The target is an SgcJ/EcaC family oxidoreductase from bacteria.

Target sequence: MSDARAVALIVEVETAWNSHDMERFAACFAADADFVNVGGWWWRGRDEIQENHAILHLTSFKGSVMDIQLAALKVVVPEVFVLHVKWRMTGHGKSGVESTTDPRHGIWSWVVRDRGGNLQIVSAQNTETLPMPSDHPLAHLTPR

Starting minibinder: MNKRLLRYGQYLNKKMKEYFAERFGVDPDLSGEELVEAIVEKLEEDFPDPEKVALEIFDRTLSF

Predicted complex (target, then binder):
């Protein structure tokens, strides 16, 4: 698996998110994929991944913009990889009375299966970086 | 009512409604709209801007 193929999957996920097209987003996942969100909610299967993201994109993510970058690629076996990606989101809650301008950030880990050049996410686990006020004594030690 | 709260009332699924109904001690058989209204009413007892607090709770609880 090359970095270029990993980046292509990331671009597809990012494009689907930024188009707010959750059918397209969910198509990046295997039919029986697991998705665990930042709050520990566990969505089982592509249909639940699609439904829950569609609700979010009709509510708090309606105005959101996502930027996703490859952070690490690990080959477990020839057909199975782990991707760690860093995400940055702006516009959370944008579309109503209140818009947070602070970016949200996190690390999203994907177990990816390659079947004849077709990459599908089979498991996704998300961790959001907790915000730290700029005047906090540890503000300069933001995790990598 | 804030537009994003109205969208939550319109779009929350069964599992989301059950989660918030349990947390706030309200009737789980309410419609999404009734549920959001009941939550705002409970928050009014403790907060001067209960719609803003409700919005923050929904936005931060329901994520990816």
């Amino acid at each position: 698996m090359s970095d270029a193929r990993a980046v292509a999957l990331i671009v597809e996920v990012e494009t689907a998110w930024n188009s707010h097209d959750m059918e397209r987003f969910a198509a990046c996942f295997a039919a029986d994929a697991d998705f665990v969100n930042v709050g520990g909610w566990w969505w089982r299967g592509r249909d639940e991944i699609q439904e829950n993201h569609a609700i979010l994109h009709l509510t708090s993510f309606k105005g959101s913009v996502m930027d996703i970058q490859l952070a690490a690629l690990k080959v477990v076996v020839p057909e199975v990889f782990v991707l760690h990606v860093k995400w940055r989101m702006t516009g959370h809650g944008k579309s109503g009375v209140e818009s947070t301008t602070d970016p949200r950030h996190g690390i999203w880990s994907w177990v990816v299966r390659d079947r004849g050049g077709n990459l599908q996410i089979v498991s996704a686990q998300n961790t959001e970086t907790l915000p730290m006020p700029s005047d906090h004594p540890l503000a300069h030690l933001t995790p990598r | 009512m804030n537009k994003r709260l109205l969208r939550y009332g319109q779009y929350l699924n069964k599992k989301m409604k059950e989660y918030f109904a349990e947390r706030f001690g309200v009737d789980p058989d309410l419609s999404g709209e009734e549920l959001v209204e009941a939550i705002v009413e409970k928050l009014e007892e403790d907060f001067p801007d209960p719609e803003k607090v409700a919005l923050e709770i929904f936005d931060r609880t329901l994520s990816f």

All structures and binding outcomes here were computed, not measured.

## D59T

We began in the binder's fourth helix, where D59 made a backbone hydrogen bond to the target's H92. Carrying D59T, the binder was predicted to bind worse than the starting reference. Threonine only grazed the target's S60 and H92, and binder R4 left target T59 and S60 for S95. Those losses may explain the decline.

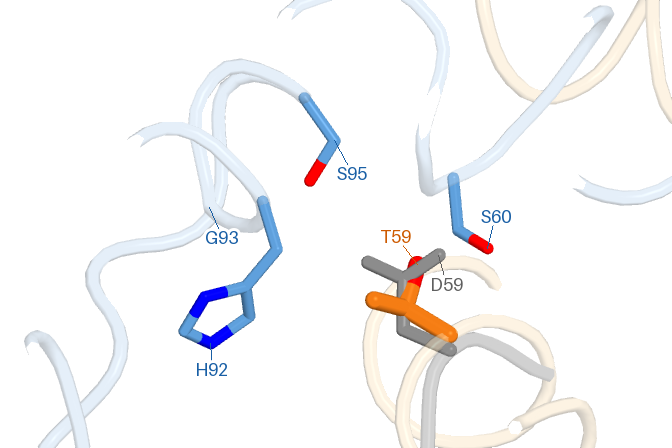
D59T near target S60, H92, G93 and S95, with the old side chain gray, the new one orange and target residues blue. These views use one predicted model apiece and draw its polar contacts as dashes; only those that persist from model to model count as bonds in the text.

## N13L

Binder N13, in a loop, hydrogen-bonded to the target's N52 and rested against its I55. Our model estimated that N13L sharply diminished binding. It could no longer place the binder reliably. Leucine is similar in size but has no amide, suggesting that the polar contact mattered.

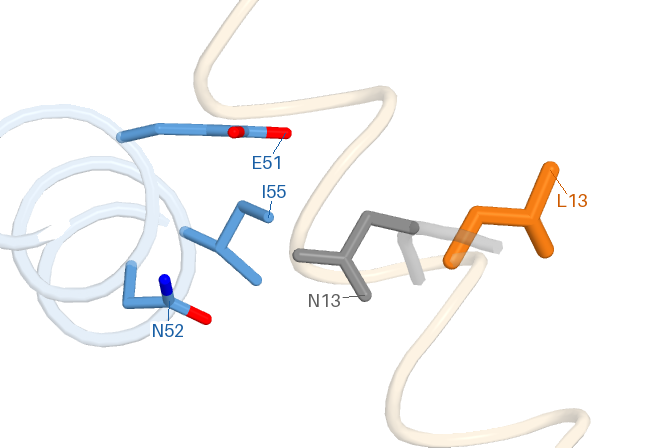
N13L laid onto the earlier pose, beside target E51, N52 and I55.

## N2Y

Near the binder's amino terminus, N2 just brushed the target's V97. With N2Y introduced, the predicted verdict was improvement, and this variant became the reference. Tyrosine itself only skimmed target G96. Elsewhere, binder K15 gained a salt bridge to target E48, while binder D59 lost its bond to H92. The contacts offered no clear explanation.

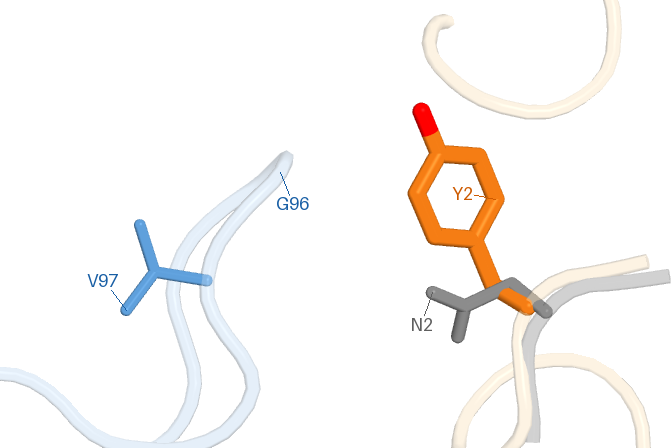
N2Y beside target G96 and V97.

## N13Q

Back to binder N13, with its hydrogen bond to target N52 and its contact with I55. Here was the deal with N13Q: predicted binding was far worse, with no dependable pose. Glutamine keeps the amide but adds a carbon, so this site probably needed asparagine's particular reach or loop geometry as well as its polarity.

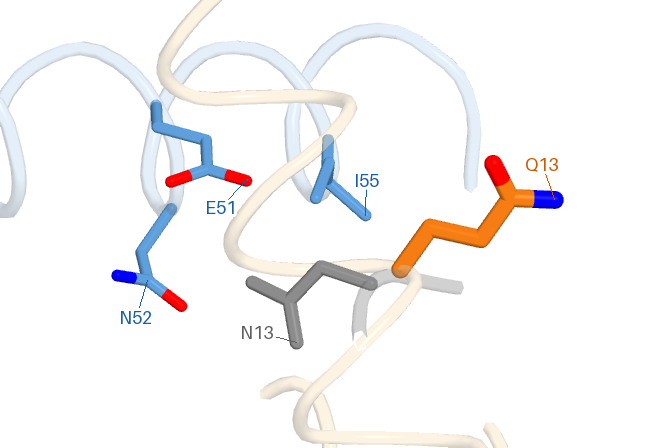
N13Q laid onto the earlier pose, near target E51, N52 and I55.

## Y8F

In the binder's first helix, Y8 lay against the target's T59. Carrying Y8F, the binder was expected to bind much worse than the reference. The ring still met T59, while binder R4 lost target S60 and binder D59 bonded to it. Only a hydroxyl had been removed, and the contacts did not reveal why it mattered so much.

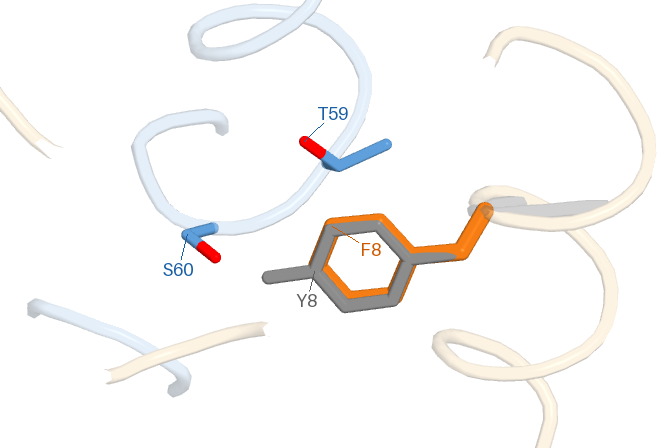
Y8F next to target T59 and S60.

## L62Y

In the binder's tail, L62 leaned on the target's W41. Our model estimated that L62Y weakened binding. Tyrosine reached the target's W43, I55 and L56 and hydrogen-bonded to N52, but neither it nor binder M16 now packed against W41. The new contacts apparently could not repay that loss of hydrophobic packing.

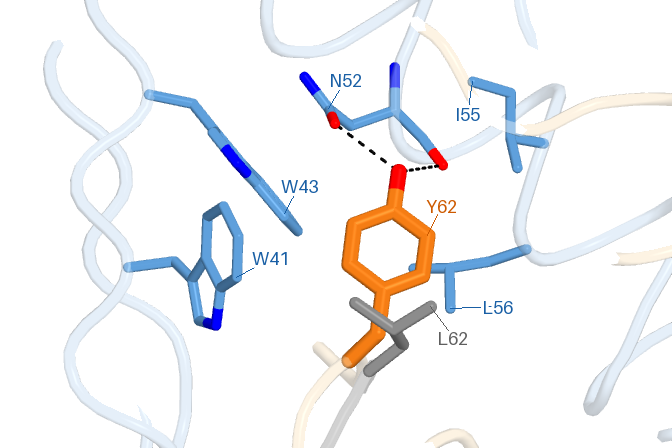
L62Y among target W41, W43, N52, I55 and L56.

## L55M

Binder L55, in the fourth helix, sat at the fringe of the target's S95 and G96. Once L55M was introduced, the computed verdict was impairment. Methionine settled against target V97, and the salt bridge from binder K15 to target E48 disappeared. Reaching further into this target loop seemingly brought no net benefit.

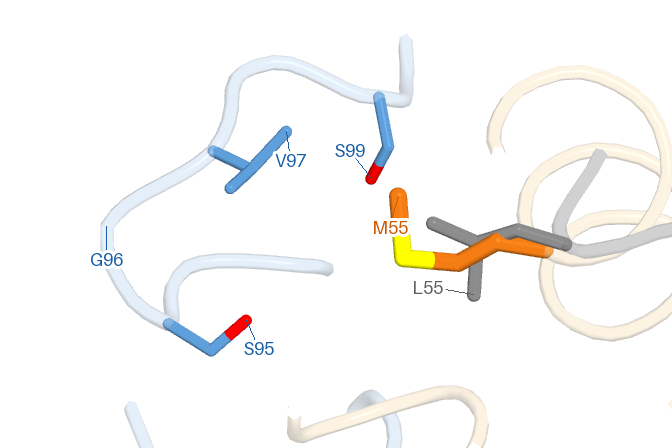
L55M near target S95, G96, V97 and S99.

## D59N

In the current reference, binder D59 made only glancing contact with the target's S60, G93, K94 and S95. The story with D59N was a large drop in predicted binding. Asparagine touched target G93 and hydrogen-bonded to its backbone, but the K15 bridge to target E48 was lost. Since the side chain's shape hardly changed, its negative charge may have been what counted.

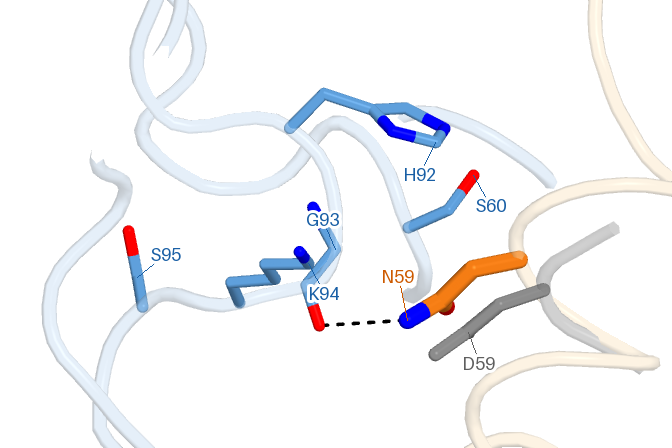
D59N near target S60, H92, G93, K94 and S95.

## D59Q

The same lightly engaged binder aspartate, beside target S60 and G93 to S95, next became glutamine. Carrying D59Q, the binder was predicted to bind far worse. Glutamine merely brushed target S60 and H92. Despite new contacts elsewhere, binder R4 lost target G93 and binder K15 lost target E48. Every neutral replacement here had fared worse, consistent with a role for the charge, perhaps in positioning R4.

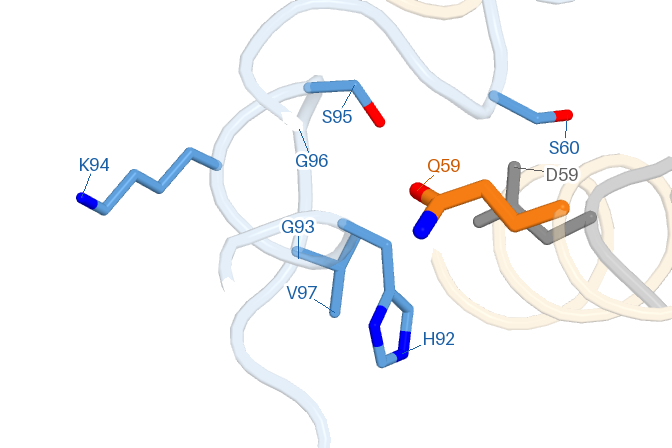
D59Q beside target S60 and the stretch from H92 to V97.

## K3E

Binder K3, in the first helix, had only a faint contact with the target's E98. Our model estimated that K3E boosted binding, so it joined N2Y in the reference. Glutamate made no lasting target contact. However, binder Y2 now nestled against target G96, and binder R4 and E56 hydrogen-bonded to target S95. The charge reversal may have helped indirectly, by seating these neighbors better.

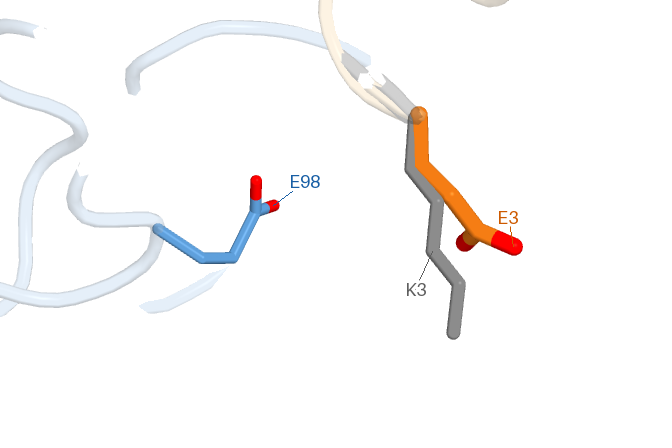
K3E with target E98.

## R7Y

Binder R7, also in the first helix, hydrogen-bonded to the backbone of target L58, lay along K62 and formed a salt bridge with E98. With R7Y introduced, the predicted verdict was severe impairment. Tyrosine only skimmed target L58, T59 and K62, and binder R4 and E56 lost hydrogen bonds to the target's S95 loop. A neutral ring probably could not replace arginine's charge and reach.

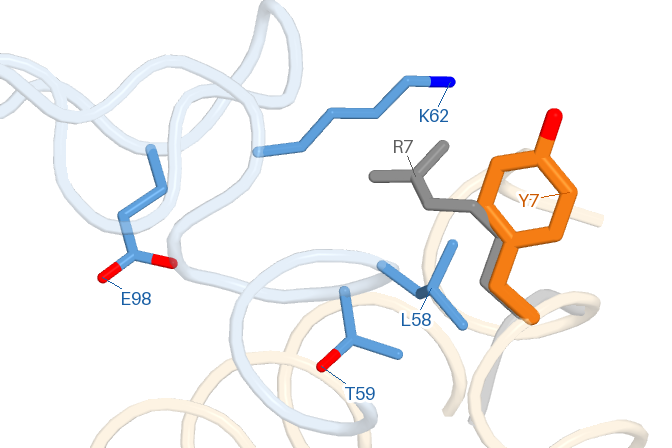
R7Y near target L58, T59, K62 and E98.

## F64R

The binder's last residue, F64, filled a target pocket formed by W17, F35, F61, M66, W87, M89, W108 and N126, and its backbone hydrogen-bonded to N126. Here was the deal with F64R: computed binding fell steeply. No trustworthy pose emerged. Burying a charge among aromatic and methionine side chains was probably too costly.

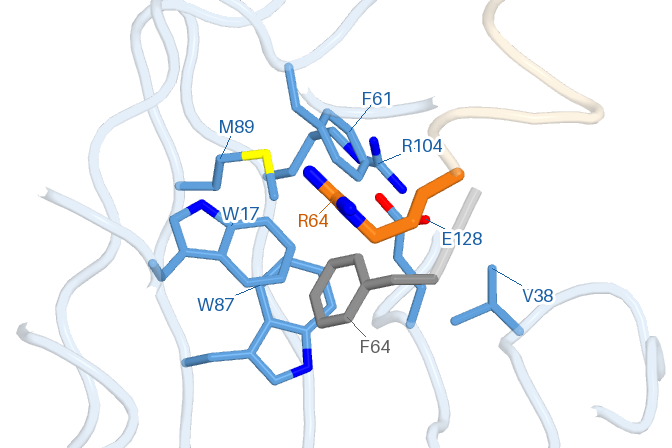
F64R laid onto the earlier pose, among target W17, F61, W87, M89 and R104.

## F64L

Next, binder F64, nested in that same pocket, became leucine. Carrying F64L, the binder was expected to bind much worse. Leucine stayed inside and kept the backbone bond to target N126, but lost its packing against F35, W108 and N126. Binder M16 also left target W41. Hydrophobicity alone seemed insufficient without the ring's size and flat shape.

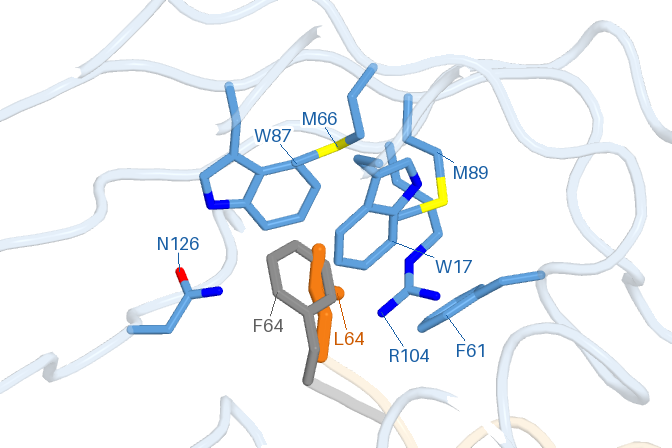
F64L among target W17, F61, M66, W87, M89 and N126.

## R7Q

We returned to binder R7, which engaged the target's L58, K62 and E98. Our model estimated that R7Q diminished binding. Glutamine kept neither the backbone bond nor the salt bridge, and binder R4 lost its bond to target S95. The decline was milder than with tyrosine, but both pointed toward a need for a long, positive side chain.

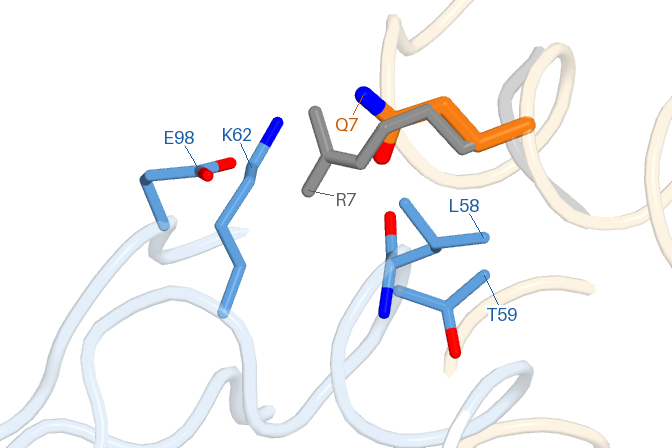
R7Q near target L58, T59, K62 and E98.

## K15Y

By now, K15 in the binder's second helix only grazed the target's W41 and E48. Once K15Y was introduced, the computed verdict was a large impairment. Tyrosine found no stable partner. Further away, binder Y2 lost target G96, R4 lost its bond to target V97, and R7 lost its bridge to target E98. The effect may have been indirect, through a shift in the binder's seating.

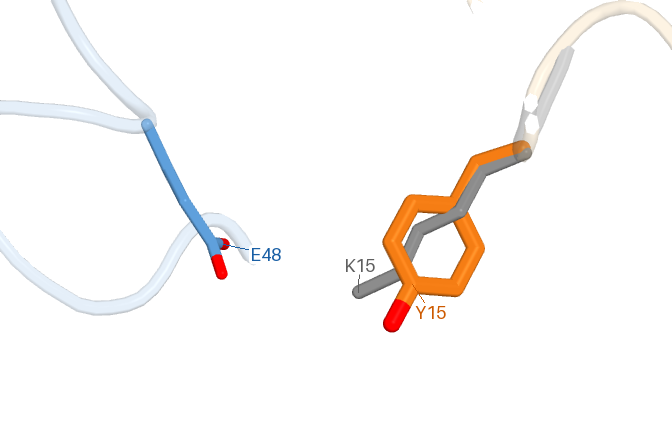
K15Y with target E48.

## L55I

Binder L55, still at the edge of target S95 and G96, became isoleucine. The story with L55I was far weaker predicted binding. Like methionine, isoleucine met target V97. Binder R4 gained a bond to target G93 but lost those to S95 and V97, along with its E98 salt bridge. Branching close to the backbone may have disturbed how the helix met this loop.

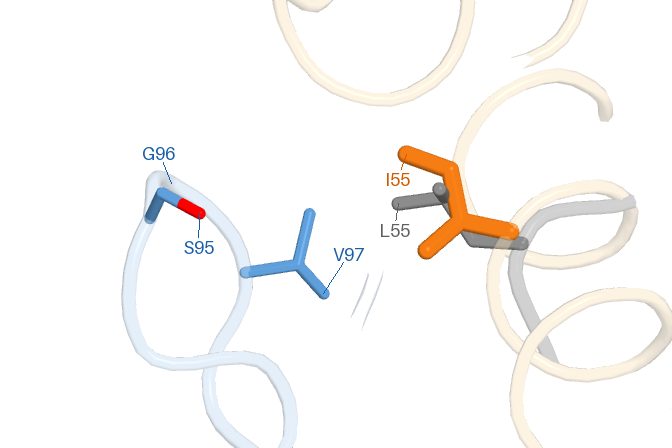
L55I beside target S95, G96 and V97.

## F64Q

Binder F64, surrounded by the target's aromatic rings and methionines, became glutamine. Carrying F64Q, the binder was predicted to bind far worse. The residue left the pocket and made backbone hydrogen bonds to target N37, V38 and G39, while binder S63 lost its bond to target R104. Those polar contacts probably could not compensate for the vacated hydrophobic pocket.

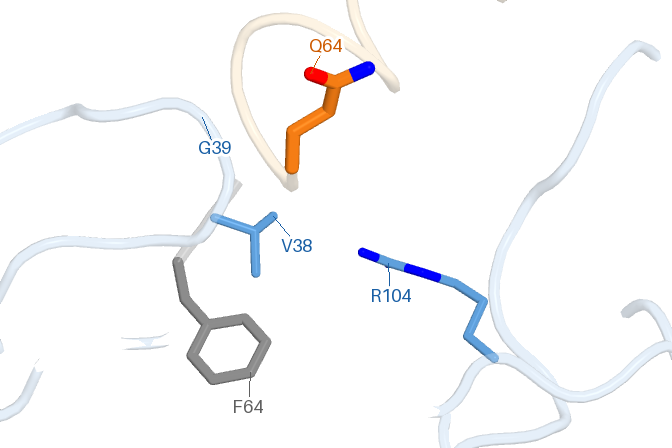
F64Q with the old binder laid onto the new pose, near target V38, G39 and R104.

## What the predictions favor

The best design carried N2Y and K3E. It had a confidently modelled interface and was predicted to bind far better than the start.

Final sequence: MYERLLRYGQYLNKKMKEYFAERFGVDPDLSGEELVEAIVEKLEEDFPDPEKVALEIFDRTLSF

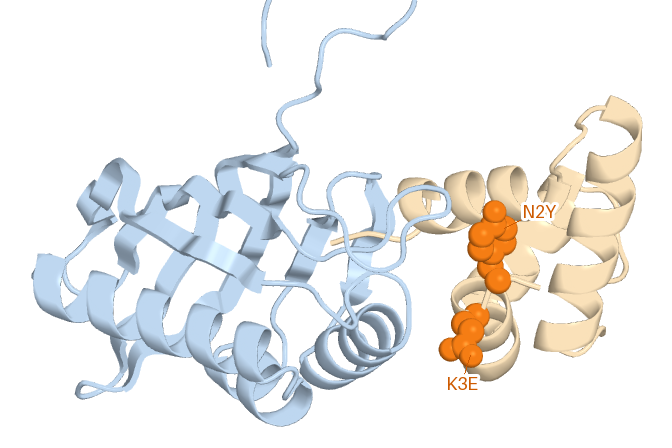
The final complex, with the target pale blue, the binder pale orange and the changed side chains as orange spheres.

For this target, the predictions favor phenylalanine at binder position 64 to fill the hydrophobic pocket, and asparagine at 13 to meet target N52. Leucine at 62 is preferred against target W41. Binder M16 and Y19 also cover that tryptophan, while S63 bonds to target N37 and R104, though these were never varied.

Along the first helix, the models favor arginine at 7 for target L58 and E98, and tyrosine at 8 against target T59. The untested R4 engages the target's G93 to E98 loop, and the untested Y11 rests on its L58. At the margins, the preferred binder residues are Y2, E3, K15, L55 and D59, even though they touch the target little or not at all.

The predictions argue against putting a smaller, polar or charged residue in the pocket, removing the charge at binder positions 7, 15 or 59, and assuming that conservative substitutions are safe. New contacts alone did not mean better predicted binding, so each is best weighed against what the rest of the interface gives up.